# Reshaping a nanobody against an ATP-binding protein

The target was an ATP-binding protein, or possibly one domain of it: MSEKLVIRKEATLEELDSILDAVEDFGEREDWPPAVLFKAKLAIEEMGINVAKHGRVDKAPHIEITVTSDPDALTIGIEDDGRPFDPLHDAPPPDLTSPIEDRPIGGLGIHFVREMMDEMTYRHEDGKNCLALTLNRVE

The starting binder was a nanobody (VHH): QVQLVETGGGLVQPGGSLRLSCTASGFSIDGYYLTWYRQAPGKQRELVAVIRDEEGRTNYTDSVRGRFTISRDNTKNMVYLQMNSLKPEDTAVYYCNVVLLGSWGQGTQVTVSS

In silico complex, binder last:
């Protein structure tokens, strides 16, 4: 049976902490392996910070986190109403060779999330950025 | 040549401490996320600790929180894992890694036994 958690908040650091607490409680109720819960929280934290930083309107954008828990995998949906930003294509590539002062600012968290997730997809629909992350559960 | 070398493992009794070191060569670790993983016999490699930013923001898996501390020394190009209050379930080969590095070192064995 699929279980679902939906959280809607302003994309601020204080609200992100509340979101992470709720995800932890949900993952514990769903008996997620500790490594899976750890990765889920890290991914939500990194992407939530990205949403907060890329909101350039008069106030923080709204963010909606949807976590769907299935026996074989979990899916994390992250939607925001900030300016369009595709983390798969718009994040600067990592630069291992330049001096630190010449490297692109930001973006490393997105690459970390891509390494941790089994699948990551993006679309922009109805004025919202919609990111979907998949993390397989290993028993 | 890009290389990571883990050291500092050994045999220790429950409640003891060890400090693992990871020396990076061929690139600067500055600005990168640094990690420690471990792999117990017969189990998959698991992420244990992350240090994410220049001010030392860290995250830990629940089983080690409060006992393990990840740190970095960018001038020496090194990553550390201070392990306190060690338990038999901490027995594993420990690996450091840098986000986006495509290969693993040999790791360092930690054995916690009475």
């Amino acid at each position: 049976m699929s279980e679902k958690l939906v959280i809607r908040k302003e994309a601020t650091l204080e609200e992100l902490d509340s979101i992470l607490d709720a995800v932890e409680d949900f993952g514990e109720r769903e008996d997620w392996p500790p490594a899976v819960l750890f990765k889920a929280k890290l991914a939500i934290e990194e992407m939530g910070i990205n949403v907060a930083k890329h909101g350039r309107v008069d106030k923080a954008p709204h963010i909606e986190i949807t976590v769907t828990s299935d026996p074989d995998a979990l899916t994390i949906g992250i939607e925001d109403d900030g300016r369009p930003f595709d983390p798969l294509h718009d994040a600067p590539p990592p630069d291992l060779t330049s001096p630190i002062e010449d490297r692109p600012i930001g973006g490393l968290g997105i690459h970390f999330v891509r390494e941790m997730m089994d699948e990551m997809t993006y679309r922009h629909e109805d004025g919202k950025n919609c990111l979907a992350l998949t993390l397989n559960r290993v028993e | 040549q890009v290389q990571l070398v883990e050291t500092g493992g050994g045999l220790v009794q429950p409640g003891g401490s060890l400090r693992l070191s990871c020396t990076a060569s061929g690139f600067s670790i500055d600005g990168y996320y640094l990690t420690w993983y471990r792999q117990a016999p017969g189990k998959q490699r698991e992420l244990v600790a992350v240090i994410r930013d220049e001010e030392g923001r860290t995250n830990y898996t629940d089983s080690v929180r409060g006992r393990f501390t990840i740190s970095r020394d960018n001038t020496k190009n090194m990553v550390y894992l201070q392990m306190n209050s060690l338990k038999p379930e901490d027995t594993a080969v420990y690996y450091c890694n840098v986000v986006l590095l495509g290969s693993w070192g040999q790791g360092t064995q930690v054995t916690v036994s009475s």

The site combined a hydrophobic helical surface (target Phe38, Leu42, Leu108 and Phe112), an acidic pair (Glu45 and Glu46) and loop residues including Pro94, Leu96 and Arg103. Initially, the binder's CDR2 faced the acidic pair, while CDR1 and CDR3 reached both Phe112 and the loop region.

Residues are numbered sequentially along each chain, not by an antibody scheme. All structures and outcomes here were predicted by computation, and none was measured.

## Y32D and V99K

Pairing Y32D in CDR1 with V99K in CDR3 was predicted to be neutral. Binder Tyr32 had hydrogen-bonded to the backbone of target Asp95 and rested against Leu96, Arg103 and Leu108, whereas aspartate made no lasting contact. Binder Lys99 kept valine's contact with target Phe112 and added Leu108, perhaps offsetting that loss. The starting design remained the current lead.

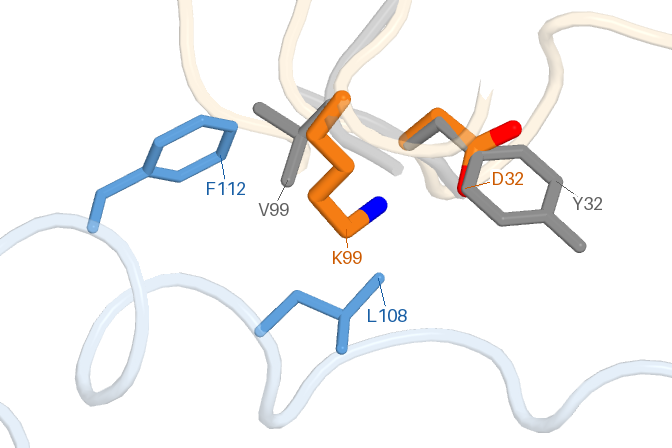
Y32D and V99K near target Leu108 and Phe112, with the old binder laid onto the new pose, old side chains gray, new ones orange and target residues blue. The close-ups each come from a single predicted structure, whose polar contacts are dashed; the discussion ignores those that don't recur across predictions.

## R52Y and R57Y

Predicted affinity decreased with the CDR2 swaps R52Y and R57Y. Binder Arg52 had formed salt bridges with target Glu45 and Glu46, and binder Arg57 with Glu45. The mutant could not be placed reliably, but losing positive charge opposite an acidic patch was a plausible cause.

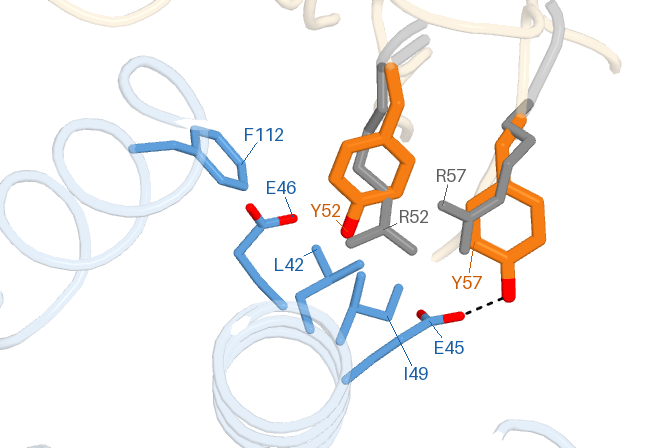
R52Y and R57Y beside target Glu45, Glu46 and Ile49.

## V50T

The CDR2 mutant V50T ranked about level with the current lead and was not kept. Valine had touched target Leu42 and Phe112, while threonine, similar in shape but more polar, touched only Phe112. Binder Arg52 also lost its salt bridge to target Glu45, at no evident cost.

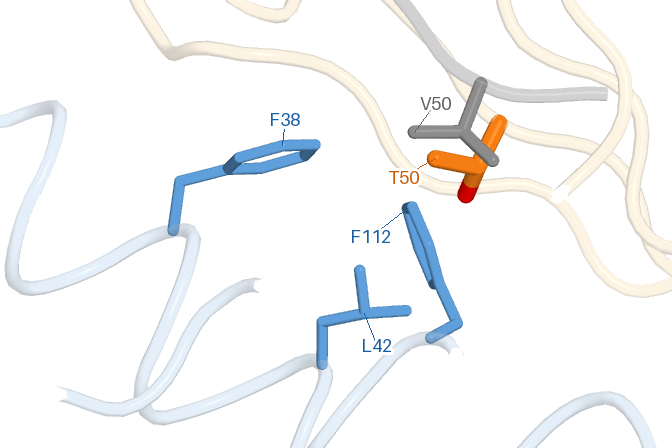
V50T among target Phe38, Leu42 and Phe112.

## V50Y and N59Y

Together, V50Y and N59Y in CDR2 were predicted to impair binding. Both original residues had lain against target Leu42, with the valine also meeting Phe112 and the asparagine Phe38. The large rings may have crowded this surface, although the modelled complex was too uncertain to show it.

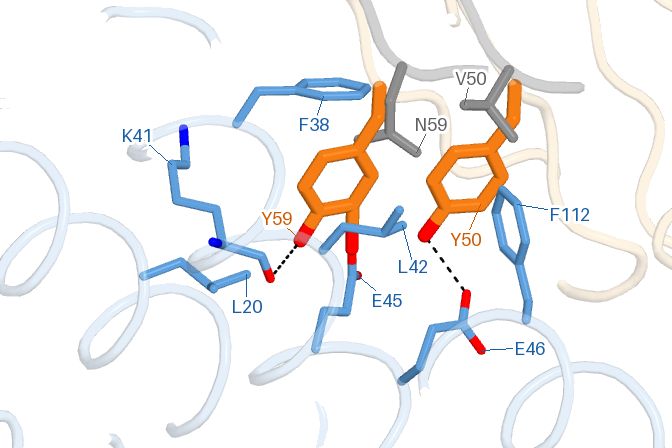
V50Y and N59Y near target Phe38, Leu42 and Phe112.

## V99R

On its own, V99R ranked worse. It replaced a compact hydrophobic contact to target Phe112 with a long, charged side chain, and no dependable structure emerged. Lysine had been tolerated here alongside Y32D, so charge alone was an incomplete explanation.

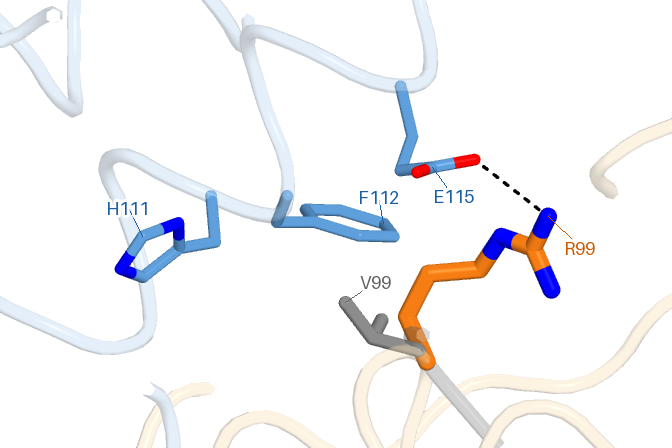
V99R beside target His111, Phe112 and Glu115.

## T35L and V99N

Predicted affinity held steady with T35L in CDR1 and V99N in CDR3, and neither was carried forward. Both new side chains met target Phe112, as the old ones had, suggesting some latitude in the groups surrounding that ring.

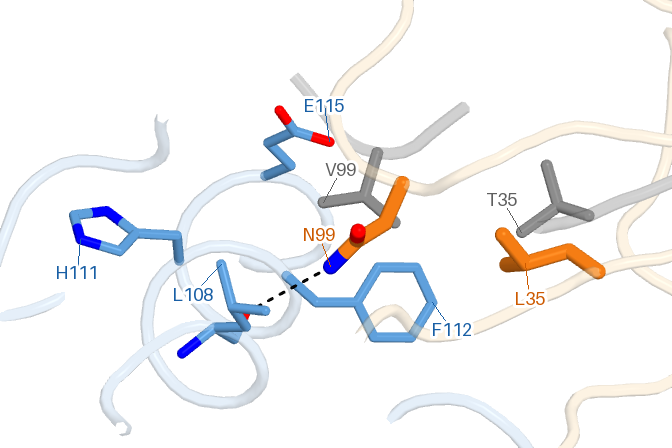
T35L and V99N around target Leu108, His111 and Phe112.

## D30E

The CDR1 swap D30E was predicted to be beneficial, and this mutant became the current lead. Aspartate had only grazed target Ile100, and glutamate, with the same charge and one more methylene, only grazed Ile105. These faint contacts did not explain the gain.

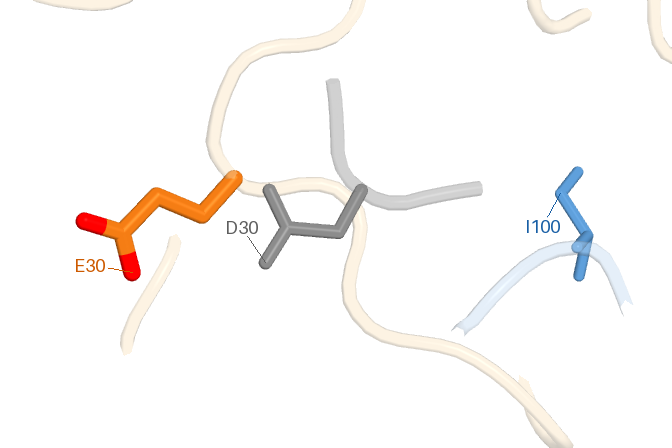
D30E near target Ile100.

## R52Y and N59D

Combining R52Y with N59D was predicted to be strongly deleterious. In the current lead, binder Arg52 paired with target Glu45 and Glu46, while binder Asn59 touched target Phe38 and Leu42 and hydrogen-bonded to Glu45. The mutant's placement was uncertain, but removing a positive charge and adding a negative one probably suited the acidic patch poorly.

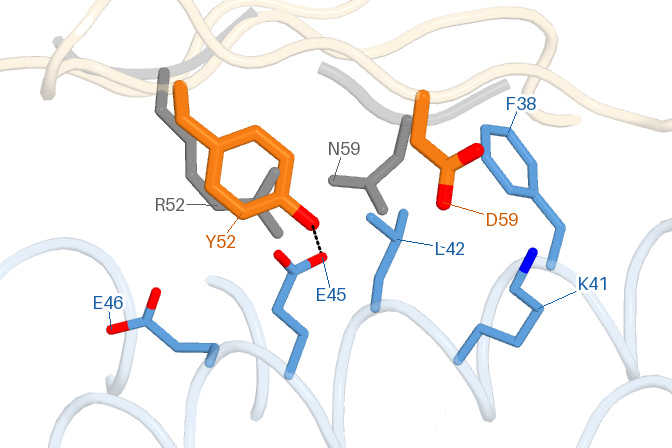
R52Y and N59D facing target Phe38, Leu42, Glu45 and Glu46.

## R52F

The single swap R52F was predicted to destabilize the complex. No trustworthy binding geometry was obtained, but a neutral ring cannot reproduce arginine's salt bridges to target Glu45 and Glu46. This time the penalty belonged to binder position 52 alone.

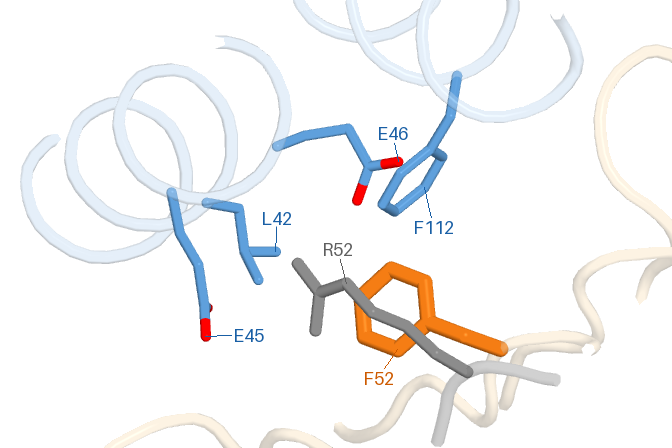
R52F near target Leu42, Glu45, Glu46 and Phe112.

## G31Y and V99A

The mutant carrying G31Y in CDR1 and V99A in CDR3 ranked worse. Binder Gly31 had skimmed target Ile105 and Leu108, and binder Val99 had leaned on target Phe112. Added bulk at the first position or reduced packing at the second could have been responsible, and the structure was too uncertain to distinguish them.

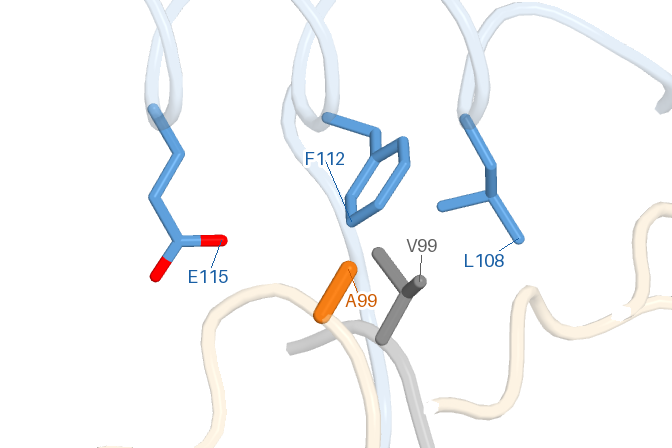
V99A beside target Leu108, Phe112 and Glu115.

## V50Y and R52Y

Predicted affinity decreased sharply with V50Y and R52Y. The pair removed binder Arg52's salt bridges to the acidic pair and introduced a bulky ring where valine had met target Phe112. Either change might have contributed, but the new contacts could not be modelled with confidence.

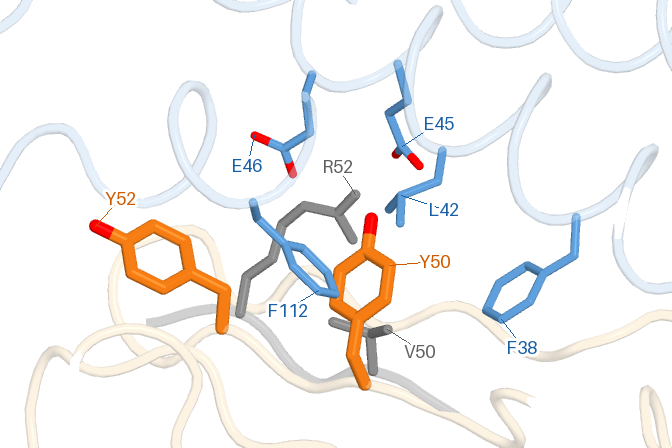
V50Y and R52Y laid onto the earlier design's pose, near target Leu42, Glu45, Glu46 and Phe112.

## Y33L and L100G

Y33L in CDR1 with L100G in CDR3 was predicted to improve binding, and both joined D30E in the current lead. Binder Leu33 still touched target Glu46 and Phe112, but lacked tyrosine's hydrogen bond to Glu46 and its contacts with Leu108 and Gly109. Binder Gly100 gave up leucine's packing against target Leu108 and His111, merely brushing Pro94 and Leu96.

Elsewhere, binder Val2 and Phe27 settled against target Leu96, and the backbone of binder Ser28 hydrogen-bonded to target Arg103. Smaller side chains may have let the nanobody sit closer to this loop, though neither swap was tested alone.

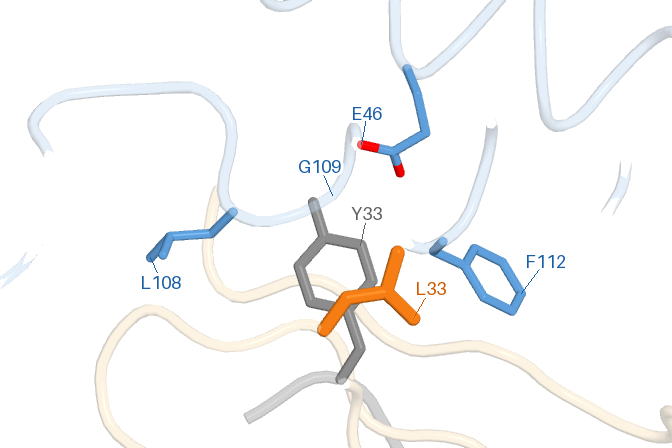
Y33L among target Glu46, Leu108, Gly109 and Phe112.

## F27L

In CDR1, F27L was predicted to be deleterious. The phenylalanine ring had lain against target Leu96, which the smaller leucine scarcely reached. The loop contacts of binder Val2 and Ser28 also disappeared, and a new salt bridge from binder Arg65 to target Glu24 apparently did not compensate.

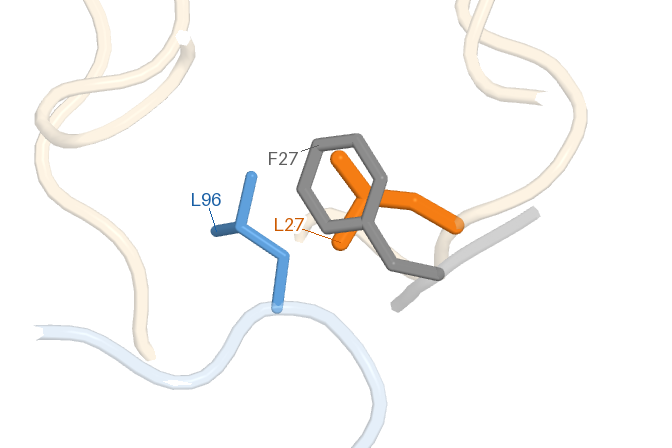
F27L next to target Leu96.

## R52A

The R52A mutant ranked far worse. Arginine had supplied both packing and salt bridges to target Glu45 and Glu46, whereas alanine made no persistent contact with the target. This suggested that the position needed both reach and positive charge.

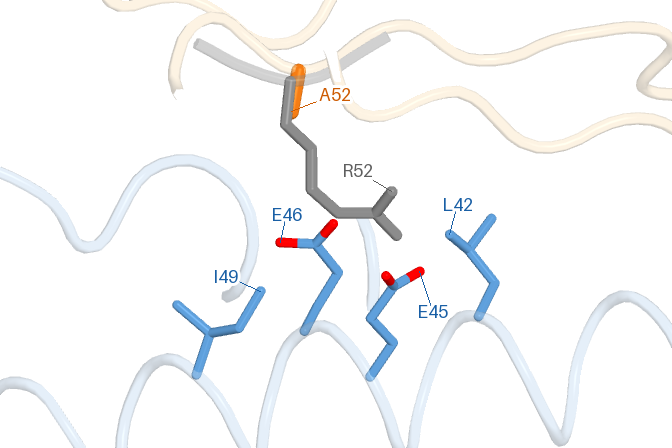
R52A opposite target Glu45, Glu46 and Ile49.

## L33E and R52Y

L33E and R52Y together were predicted to impair binding severely. Binder Glu33 traded leucine's packing against target Glu46 and Phe112 for a negative charge near Glu46, a likely source of repulsion. Binder Tyr52 lay against target Glu45, Glu46 and Ile49, but could form no salt bridge.

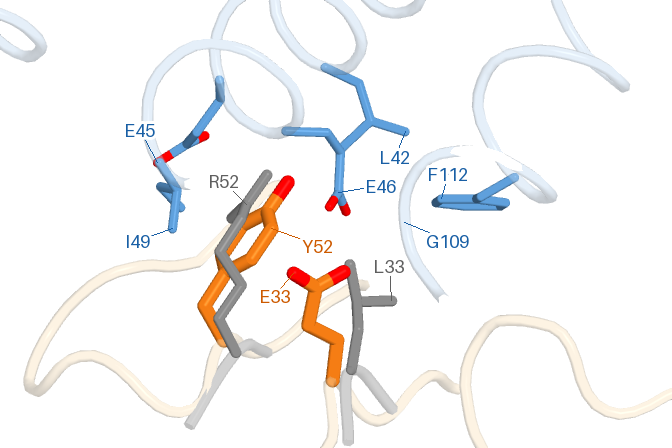
L33E and R52Y near target Glu45, Glu46, Ile49 and Phe112.

## Y32G

Predicted affinity increased with Y32G, which entered the current lead. Tyrosine had contacted target Leu96, Arg103 and Leu108 and hydrogen-bonded to Arg103, while glycine hardly reached Leu108. Meanwhile, the backbone of binder Gly100 gained a hydrogen bond to target Glu115. Glycine's flexibility may have helped the loops adjust, but with so much contact lost, the reason remained unclear.

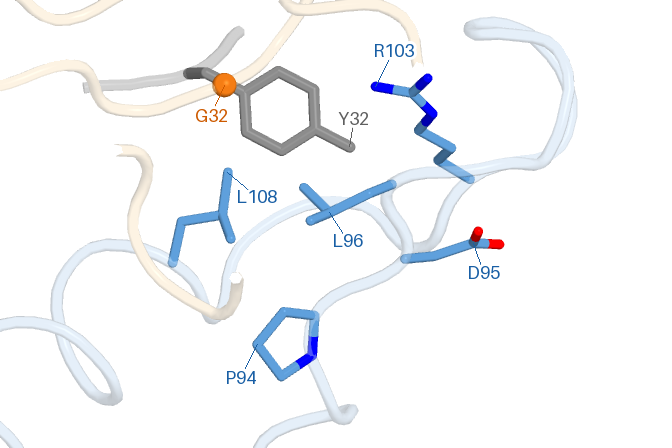
Y32G beside target Leu96, Arg103 and Leu108.

## L33F and V50P

The combination of L33F and V50P was predicted to stabilize the complex, and both were kept. Binder Phe33 retained leucine's contacts, by then target Leu108 and Phe112, and added Glu46 and Gly109. Binder Pro50 lost valine's contact with target Phe112 and only skirted Phe38 and Leu42.

Binder Leu47, Val98 and Val99 also gained contacts with target Met116, Leu96 and Pro94, respectively. The aromatic ring plausibly covered the helical surface better, but its effect was not separated from proline's.

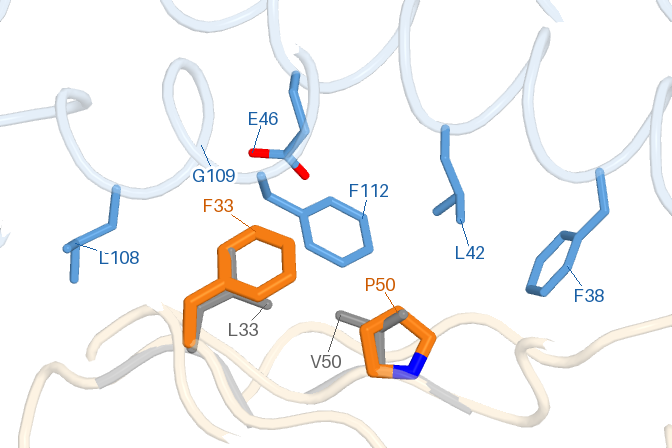
L33F and V50P among target Phe38, Leu42, Glu46, Leu108 and Phe112.

## The final design

The best design carried D30E, Y32G, Y33F, V50P and L100G relative to the start. It ranked far better than the starting nanobody, and its interface was predicted with confidence.

Final sequence: QVQLVETGGGLVQPGGSLRLSCTASGFSIEGGFLTWYRQAPGKQRELVAPIRDEEGRTNYTDSVRGRFTISRDNTKNMVYLQMNSLKPEDTAVYYCNVVGLGSWGQGTQVTVSS

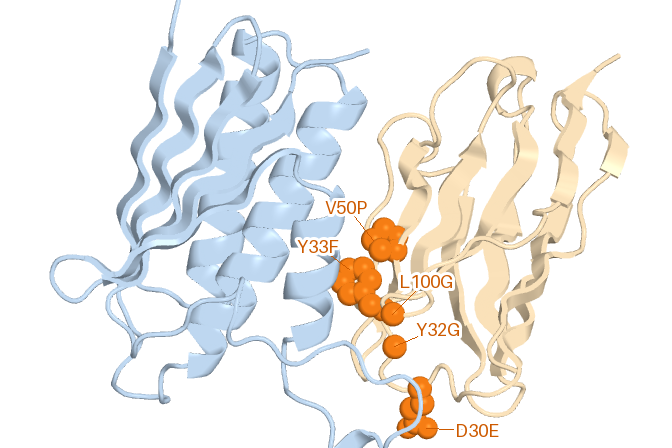
The final complex, with the target pale blue, the binder pale orange and side chains that differ from the start as orange spheres.

## What this target wants from a binder

The predictions most consistently favored positive charge opposite target Glu45 and Glu46, supplied by binder Arg52 and Arg57. Every mutant lacking Arg52 ranked worse, while Arg57 was never changed alone.

They also favored hydrophobic cover nearby. Binder Phe27 outperformed leucine against target Leu96. In the final model, binder Phe33, Leu47 and Val99 surrounded target Phe112, while binder Leu47, Asn59 and Thr61 met target Phe38. Glutamate was preferred at binder position 30 and glycine at 32, whereas Phe33, Pro50 and Gly100 were supported only as parts of paired swaps.

The predictions argued against replacing binder Arg52, shrinking Phe27 or putting arginine at position 99. More tentatively, since the evidence came from double mutants, they disfavored tyrosine at position 50 and acidic residues at 33 or 59, close to the target's own negative charges.